Reshaping an antibody against a Ner DNA-binding domain

The target is a Ner winged helix-turn-helix DNA-binding domain from Gammaproteobacteria, and the binder is an antibody Fv. All structures and binding outcomes here are computed rather than measured.

Target sequence: MEFEDIKQALRANGCSISIIARVLKKSHSAVRQTAMGTHTSKEIATAIAKAINKPIDIVFPQIAFYRQENKFQSKDAQEKYWQEQLAS

Starting antibody: VH: QVQLQESGPGLVKPSQTLSLTCTVSGYSITSRGLWNWIRQHPGKGLEWIGYIDYGGYTKYNPSLKSRVTISRDTSKNQFSLKLSSVTAADTAVYYCARSARYESYWGQGTLVTVSS VL: DVVMTQSPLSLPVTLGQPASISCRSSQSLVLLYGINGLEWFQQRPGQSPRLLIYGASNRASGVPDRFSGSGSGTDFTLKISRVEAEDVGVYYCYQVFSSSETFGQGTKLEIK

This is the structural model for those sequences.
């Protein structure tokens, strides 16, 4: 979806870039840039997709990283991921 | 450890500007988080004043917005509150706080009294 | 503005017994599909507030599992499964959904 389409879909559902920023405790610019596709954040992109009730790969079709929702094929893979996220 | 400490005058005269600074240690204010000011009136509950985010965007409580400025000095790792035209109703304990998705860190609070 | 109404405002509880605190908002705090801006805070006597629950139902870091949050839309509940002496204090619900972020009035939890 284009950025203007995302903004309109959010507004139609009683949401906005600012609301997502407040709820996720992210900067306004980080959420806006994720909606524009110029910043990659799984957390923000997932929240945007949920807020407009569409699959993330429909909302952000050009970003292959988001299509890896099944990257945790095992419990071991999930634990390794979180170890890296929490260690940094 | 992330630590926040409020500083500023404990007594302010009516009609003057209340000015507080939060000094942050153990974490950069340009890293993730929303950097808040919250106050608590004597014997009453909490009131959110506003925040500055890690990108520099500000948001204020609409009831206070005309009198509030939140700013930061990234070189000193500090963020500040200015509340103009104070009255006795602005007497409160003032907290600075970092809020994140899974956790929050609060200063110990500083009492500011508005009195002649 | 979103008005946050807590009940009860005073809650005496026997040690080891459950406690339940209600929070009601004047507007829905639930975005479609489970994104919501409802948080719970604890303020122990003489201390700064502490985040307990975010997103209505998720425990913050280091919060004991005897604390749980539930609800959606306009009606939210904080539960303590077994009250301990250290749980004495004031509990606030807090909304980050609307253009103004607002606290409830607080509920004072006391051991009777």

The site centers on a helix bearing Ile19, Arg22 and Val23, then a loop of Lys25, Lys26 and Ser27 that leads to His28. Antibody residues are marked VH or VL and numbered sequentially along each chain; unmarked residues are the target's. Each mutant is compared with the parent sequence, the best design so far.

Mutant 1 changes VH Arg32 to Gly, VH Ala100 to Gly and VL Ser98 to Gln. The arginine lies near Lys26, the alanine grazes Lys25, and the serine makes a backbone hydrogen bond to Arg22. Can this be regarded as beneficial for binding?

Prediction: No, it is highly detrimental. No reliable docked structure emerges to show why.

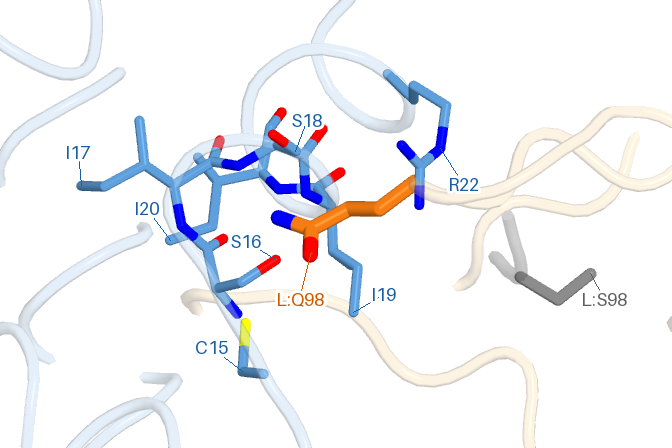
VL Ser98 to Gln overlaid on the parent pose near Ile19 and Arg22, with the old side chain gray, the new orange and the target blue. Throughout, dashed lines are the polar contacts of just the one model drawn; a bond that most other predictions lack is treated as absent in the text.

Mutant 2 again changes VH Ala100 to Gly and VL Ser98 to Gln, now with VH Tyr51 to Thr. The tyrosine rests against Arg22. Would this hurt binding?

Prediction: No, it should help, and this becomes the parent sequence. The antibody shifts, VH Thr51 hydrogen bonds to Arg22, and VL Gln98 meets Ile19, while some other VL contacts disappear. A small polar residue may suit Arg22, though no change is tested alone.

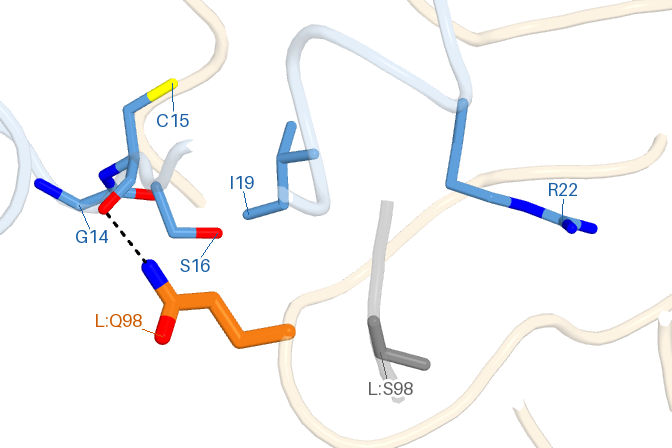
VL Ser98 to Gln beside Ile19 and Arg22.

Mutant 3 changes VH Lys59 to Glu. The lysine sits close to Arg22. Is this a gain or a loss?

Prediction: Seemingly a gain, and it is carried forward. VH Glu59 forms a salt bridge with Arg22, although VH Thr51 loses hold of that residue. Turning repulsion into attraction probably explains the benefit.

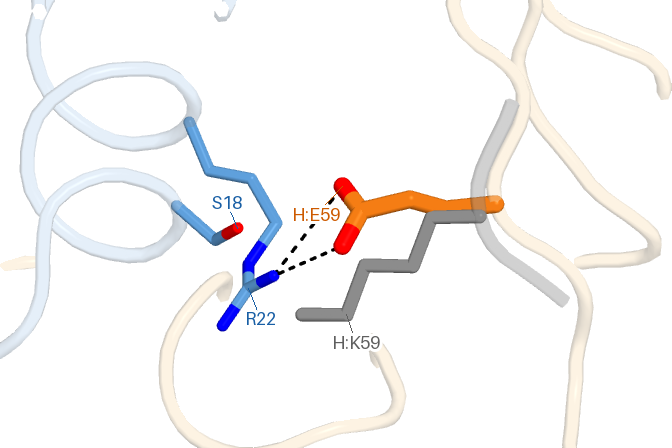
VH Lys59 to Glu with Ser18 and Arg22.

Mutant 4 changes VH Ser99 to Tyr, VL Tyr33 to Met and VL Glu39 to Gln. The serine touches Lys25, the tyrosine touches Lys50, and the glutamate pairs with Lys25. Tighter, looser or the same?

Prediction: Much looser, with no dependable pose. Adding bulk beside Lys25 while removing its charge partner may be responsible.

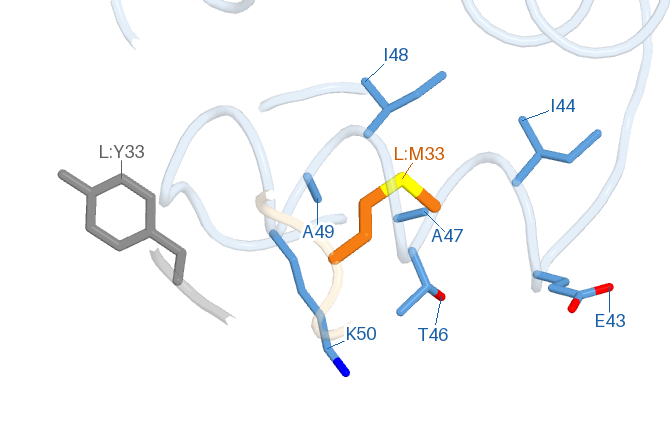
VL Tyr33 to Met overlaid on the parent pose near Ala47 and Lys50.

Mutant 5 changes VH Tyr54 to His. The tyrosine lies against Lys26 and Ser27 and hydrogen bonds to the Ser27 backbone. Can this be considered beneficial?

Prediction: No, it is strongly detrimental. Histidine keeps both packing contacts but loses the hydrogen bond, suggesting that tyrosine's reach and hydroxyl matter.

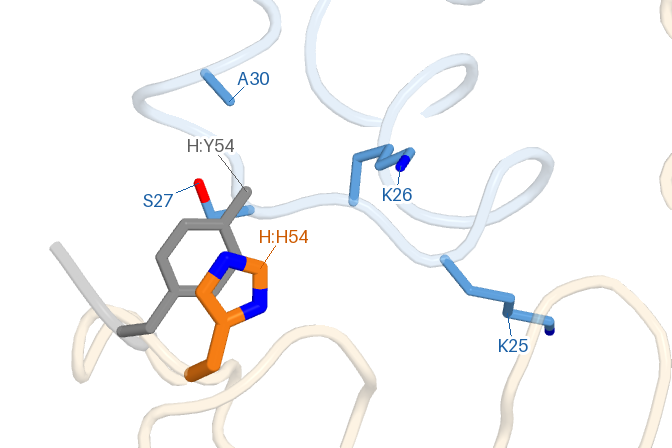
VH Tyr54 to His against Lys26 and Ser27.

Mutant 6 changes VH Tyr54 to Phe, VH Tyr57 to Leu and VH Gly100 to Pro. These contact Lys26 and Ser27, His28, and (faintly) Lys25, respectively. Would binding suffer?

Prediction: Yes, severely, and docking is uncertain. Two hydroxyls and a ring vanish while proline constrains a loop; any of these could contribute.

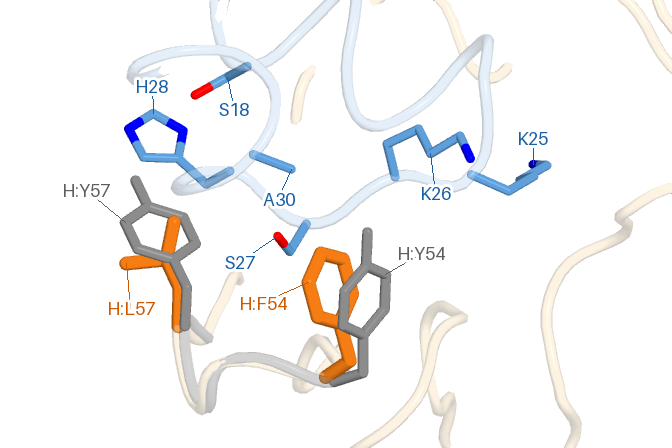
VH Tyr54 to Phe and Tyr57 to Leu overlaid on the parent pose near Ser27 and His28.

Mutant 7 changes VH Tyr54 to Arg, VL Tyr33 to Trp and VL Gly37 to Ser. The tyrosines contact Lys26 and Ser27, and Lys50, respectively; the glycine brushes Val23. Gain or loss?

Prediction: Seemingly a large loss. VL Trp33 reaches Asn13 and Ala51, and VL Ser37 meets Val23, but VH Arg54 only skims Ser27. As with histidine, the missing backbone hydrogen bond is a plausible cause.

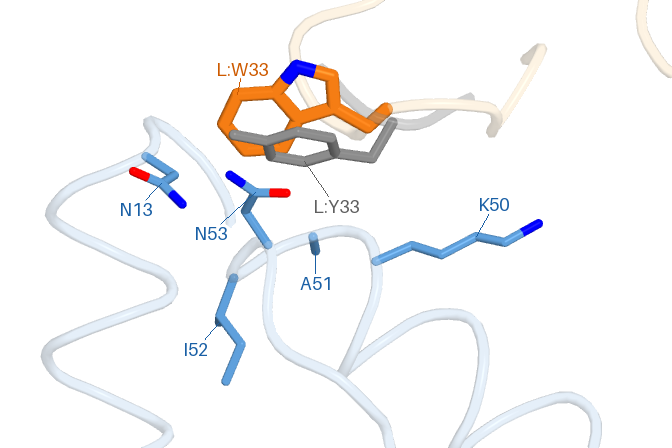
VL Tyr33 to Trp near Asn13, Lys50 and Ala51.

Mutant 8 changes VH Tyr57 to Met. The tyrosine leans on His28. What is the verdict: tighter, looser or the same?

Prediction: Far looser. Methionine still touches His28, but the antibody moves and VH Arg101 leaves Leu24. A rigid ring may seat the antibody better than a flexible chain.

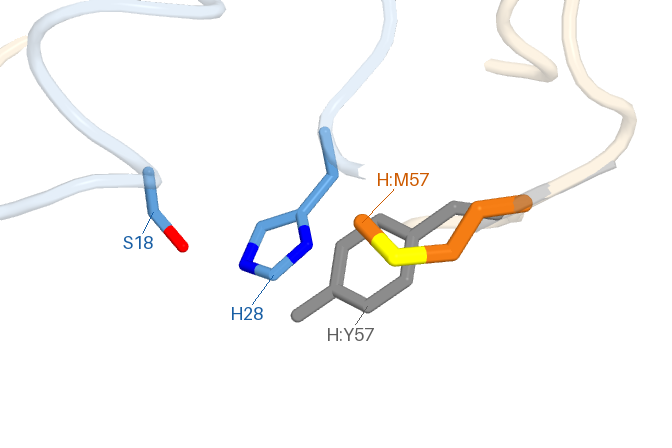
VH Tyr57 to Met with Ser18 and His28.

Mutant 9 changes VH Asp53 to Asn, VH Glu59 to Tyr and VL Leu31 to Thr. The aspartate hydrogen bonds to the His28 backbone, the glutamate pairs with Arg22, and the leucine touches Cys15. Can this be regarded as beneficial?

Prediction: No, it is very detrimental. Without a trustworthy pose, the cause stays open.

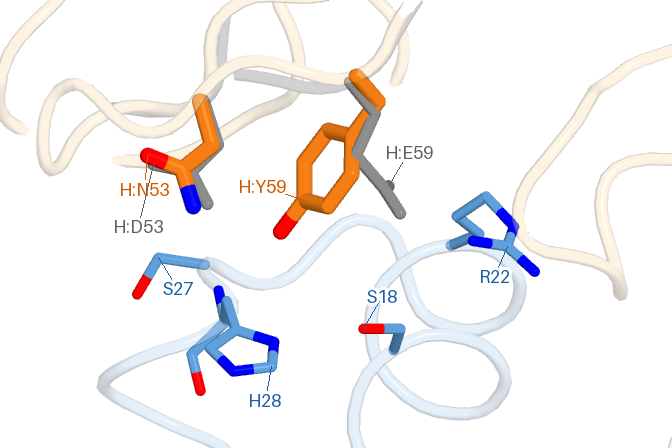
VH Glu59 to Tyr and Asp53 to Asn overlaid on the parent pose near Arg22 and His28.

Mutant 10 changes VH Arg32 to Trp, VL Val96 to Asp and VL Gln98 to Asp. The arginine neighbors Lys26, both VL residues make backbone hydrogen bonds to Arg22, and the valine also touches Val23. Would this hurt binding?

Prediction: Yes, badly, leaving no convincing complex. Even at this basic site, an acid may be unwelcome against nonpolar Val23.

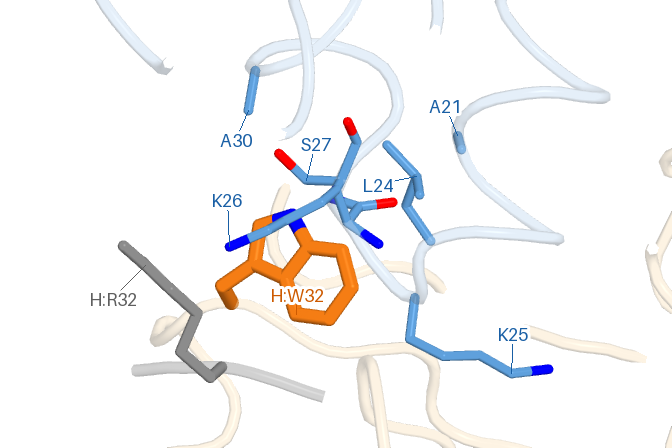
VH Arg32 to Trp overlaid on the parent pose near Lys25 and Lys26.

Mutant 11 changes VH Arg32 to Gly, VH Glu59 to Tyr and VH Glu103 to Asp. The arginine is near Lys26, VH Glu59 pairs with Arg22, and VH Glu103 has no lasting target contact. Is this a gain or a loss?

Prediction: Seemingly a gain, giving a new parent sequence. The pose adjusts, VH Tyr59 lies against Ser18 and Arg22, and VH Leu34 also reaches Arg22. Ring packing and less repulsion near Lys26 may outweigh the lost salt bridge. The first two changes also appear in losing mutants, so context evidently matters.

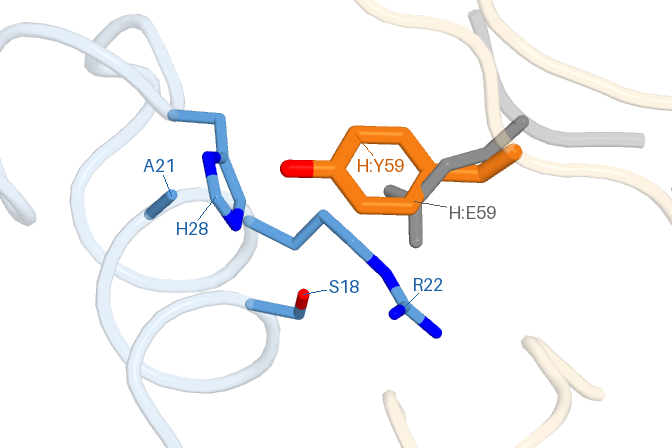
VH Glu59 to Tyr beside Ser18 and Arg22.

Mutant 12 changes VH Tyr59 to Ser, VL Leu32 to Asp and VL Ser100 to Thr. The tyrosine covers Ser18 and Arg22, the leucine grazes Lys50, and the serine makes a backbone hydrogen bond to Arg22. Tighter, looser or the same?

Prediction: Much looser, with no settled pose. Serine is perhaps too small to replace the ring.

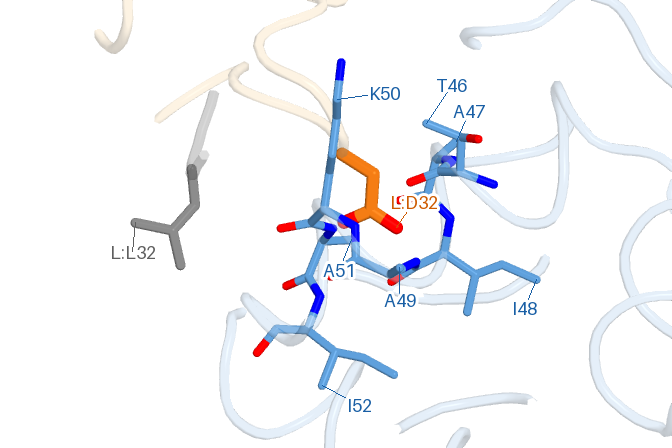
VL Leu32 to Asp overlaid on the parent pose near Lys50.

Mutant 13 changes VH Gly33 to Met, VH Asp53 to Ala and VH Tyr59 to Phe. The glycine has no stable contact, the aspartate meets Ser27 and His28, and the tyrosine meets Ser18 and Arg22. Can this count as beneficial?

Prediction: No, it is highly detrimental, and placement is unreliable. Alanine cannot supply a side-chain hydrogen bond to His28, one possible reason.

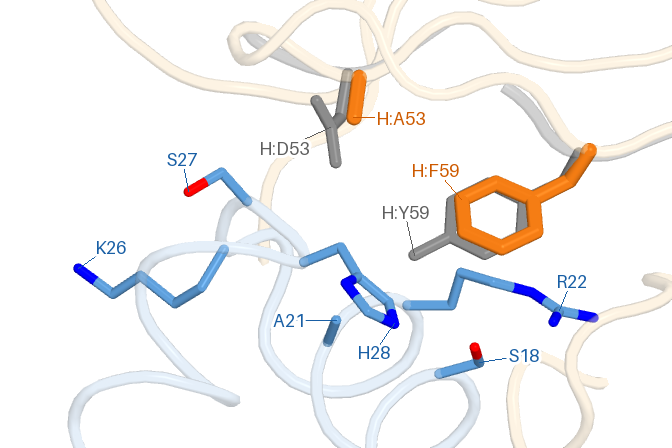
VH Tyr59 to Phe and Asp53 to Ala overlaid on the parent pose near Arg22 and His28.

Mutant 14 changes VH Ser99 to Gly, VH Arg101 to Gly and VL Val96 to Ile. The serine touches Lys25, the arginine touches Leu24 and pairs with Glu43, and the valine meets Arg22 and Val23. Would binding suffer?

Prediction: Yes, greatly, with no credible docking. The glycines remove contacts and may make their loop too flexible.

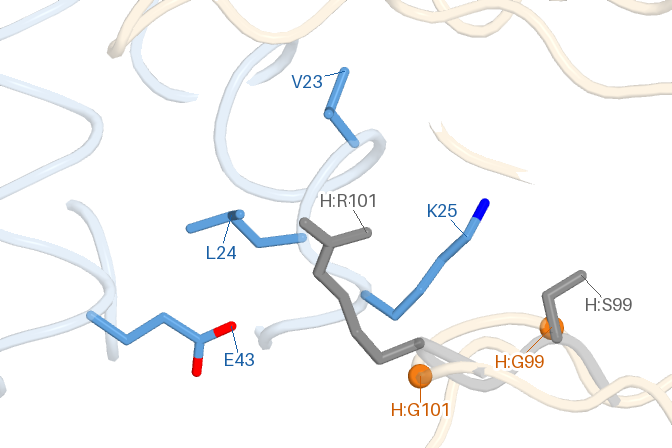
VH Arg101 and Ser99 to Gly overlaid on the parent pose near Leu24, Lys25 and Glu43.

Mutant 15 changes VH Leu34 to Gln, VH Gly55 to Thr and VL Leu29 to Val. VH Leu34 touches Arg22 and Lys25, the glycine brushes Ser27, and VL Leu29 has no persistent contact. Gain or loss?

Prediction: Seemingly a heavy loss. VH Gln34 hydrogen bonds to the Lys26 backbone and VH Thr55 meets Ser27, but the glutamine misses Arg22. Nonpolar packing there may be worth more than the new bond.

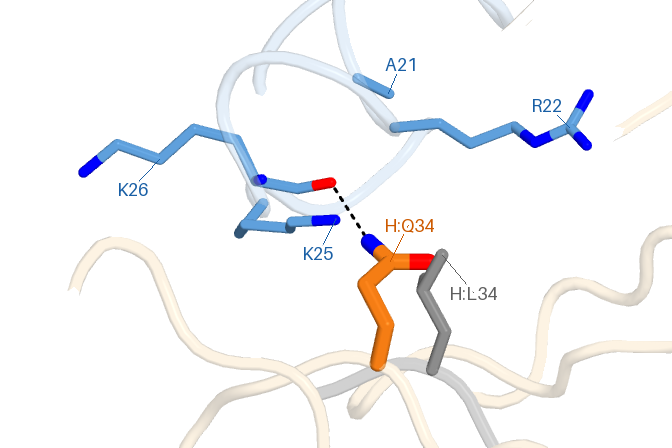
VH Leu34 to Gln with Arg22, Lys25 and Lys26.

Mutant 16 changes VL Leu32 to Trp, VL Glu39 to Ile and VL Val96 to Ser. These graze Lys50, pair with Lys25, and touch Arg22 and Val23, respectively. Tighter, looser or the same?

Prediction: Far looser, without a clear pose. Lys25 again loses its acidic partner, a likely cost.

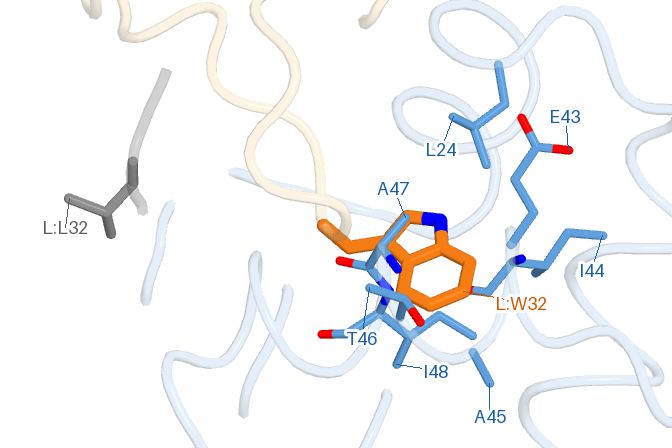
VL Leu32 to Trp overlaid on the parent pose near Glu43 and Ala47.

Mutant 17 changes VH Tyr54 to Arg, VH Tyr59 to Phe and VH Arg101 to Tyr. Their main partners are Ser27, Arg22 and Glu43, respectively. Can this be regarded as beneficial?

Prediction: No, it is strongly detrimental, and the complex is poorly defined. Giving up both the Ser27 hydrogen bond and the Glu43 salt bridge could explain it.

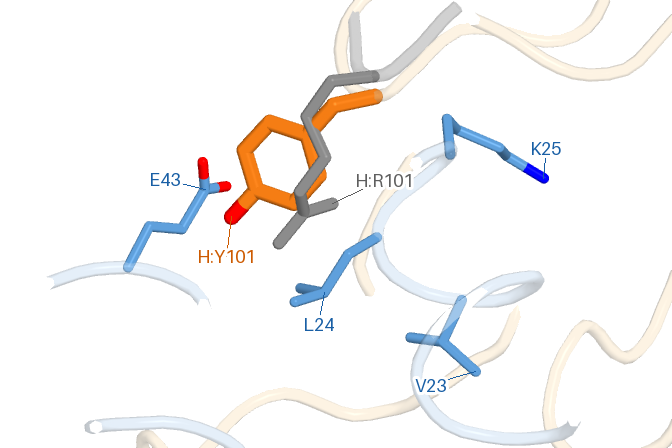
VH Arg101 to Tyr overlaid on the parent pose near Leu24 and Glu43.

Mutant 18 changes VH Asp53 to Ile, VH Arg101 to Glu and VL Glu101 to Gln. These hydrogen bond to His28, pair with Glu43 and pair with Arg22, respectively. Would this hurt binding?

Prediction: Yes, considerably, with no reliable pose. Two salt bridges become impossible, and VH Glu101 may repel Glu43.

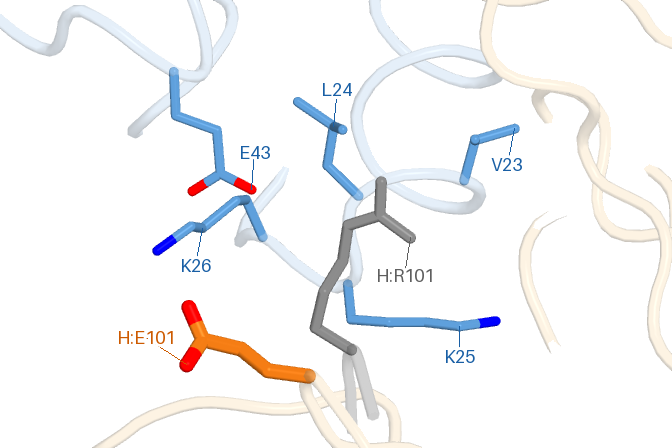
VH Arg101 to Glu overlaid on the parent pose near Leu24 and Glu43.

The best design is mutant 11, predicted to bind far better than the start, with a confidently modelled interface. It carries VH Gly32, Thr51, Tyr59, Gly100 and Asp103, plus VL Gln98.

Final antibody: VH: QVQLQESGPGLVKPSQTLSLTCTVSGYSITSGGLWNWIRQHPGKGLEWIGTIDYGGYTYYNPSLKSRVTISRDTSKNQFSLKLSSVTAADTAVYYCARSGRYDSYWGQGTLVTVSS VL: DVVMTQSPLSLPVTLGQPASISCRSSQSLVLLYGINGLEWFQQRPGQSPRLLIYGASNRASGVPDRFSGSGSGTDFTLKISRVEAEDVGVYYCYQVFQSSETFGQGTKLEIK

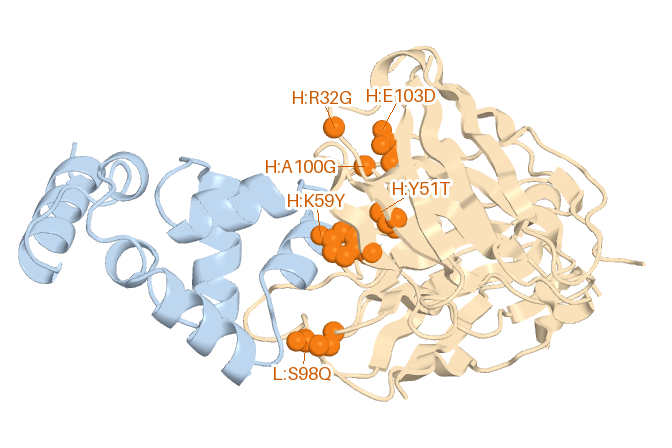
The final complex, with the target pale blue, the antibody pale orange and changed side chains as orange spheres.

The predictions favor surrounding Arg22 with a tyrosine or an acid at VH 59, an acid at VL 101, nonpolar VH Leu34 and VL Val96, and backbone hydrogen bonds from VL 97 and 100. They favor tyrosines at VH 54 and 57 against Ser27 and His28, the positions where single replacements prove costly. Less directly, since the evidence comes from combined changes, they favor VH Asp53 at the His28 backbone, VL Glu39 opposite Lys25 and VH Arg101 opposite Glu43. They argue against positive charge beside Arg22, and against trading these rings and polar anchors for extra contacts elsewhere.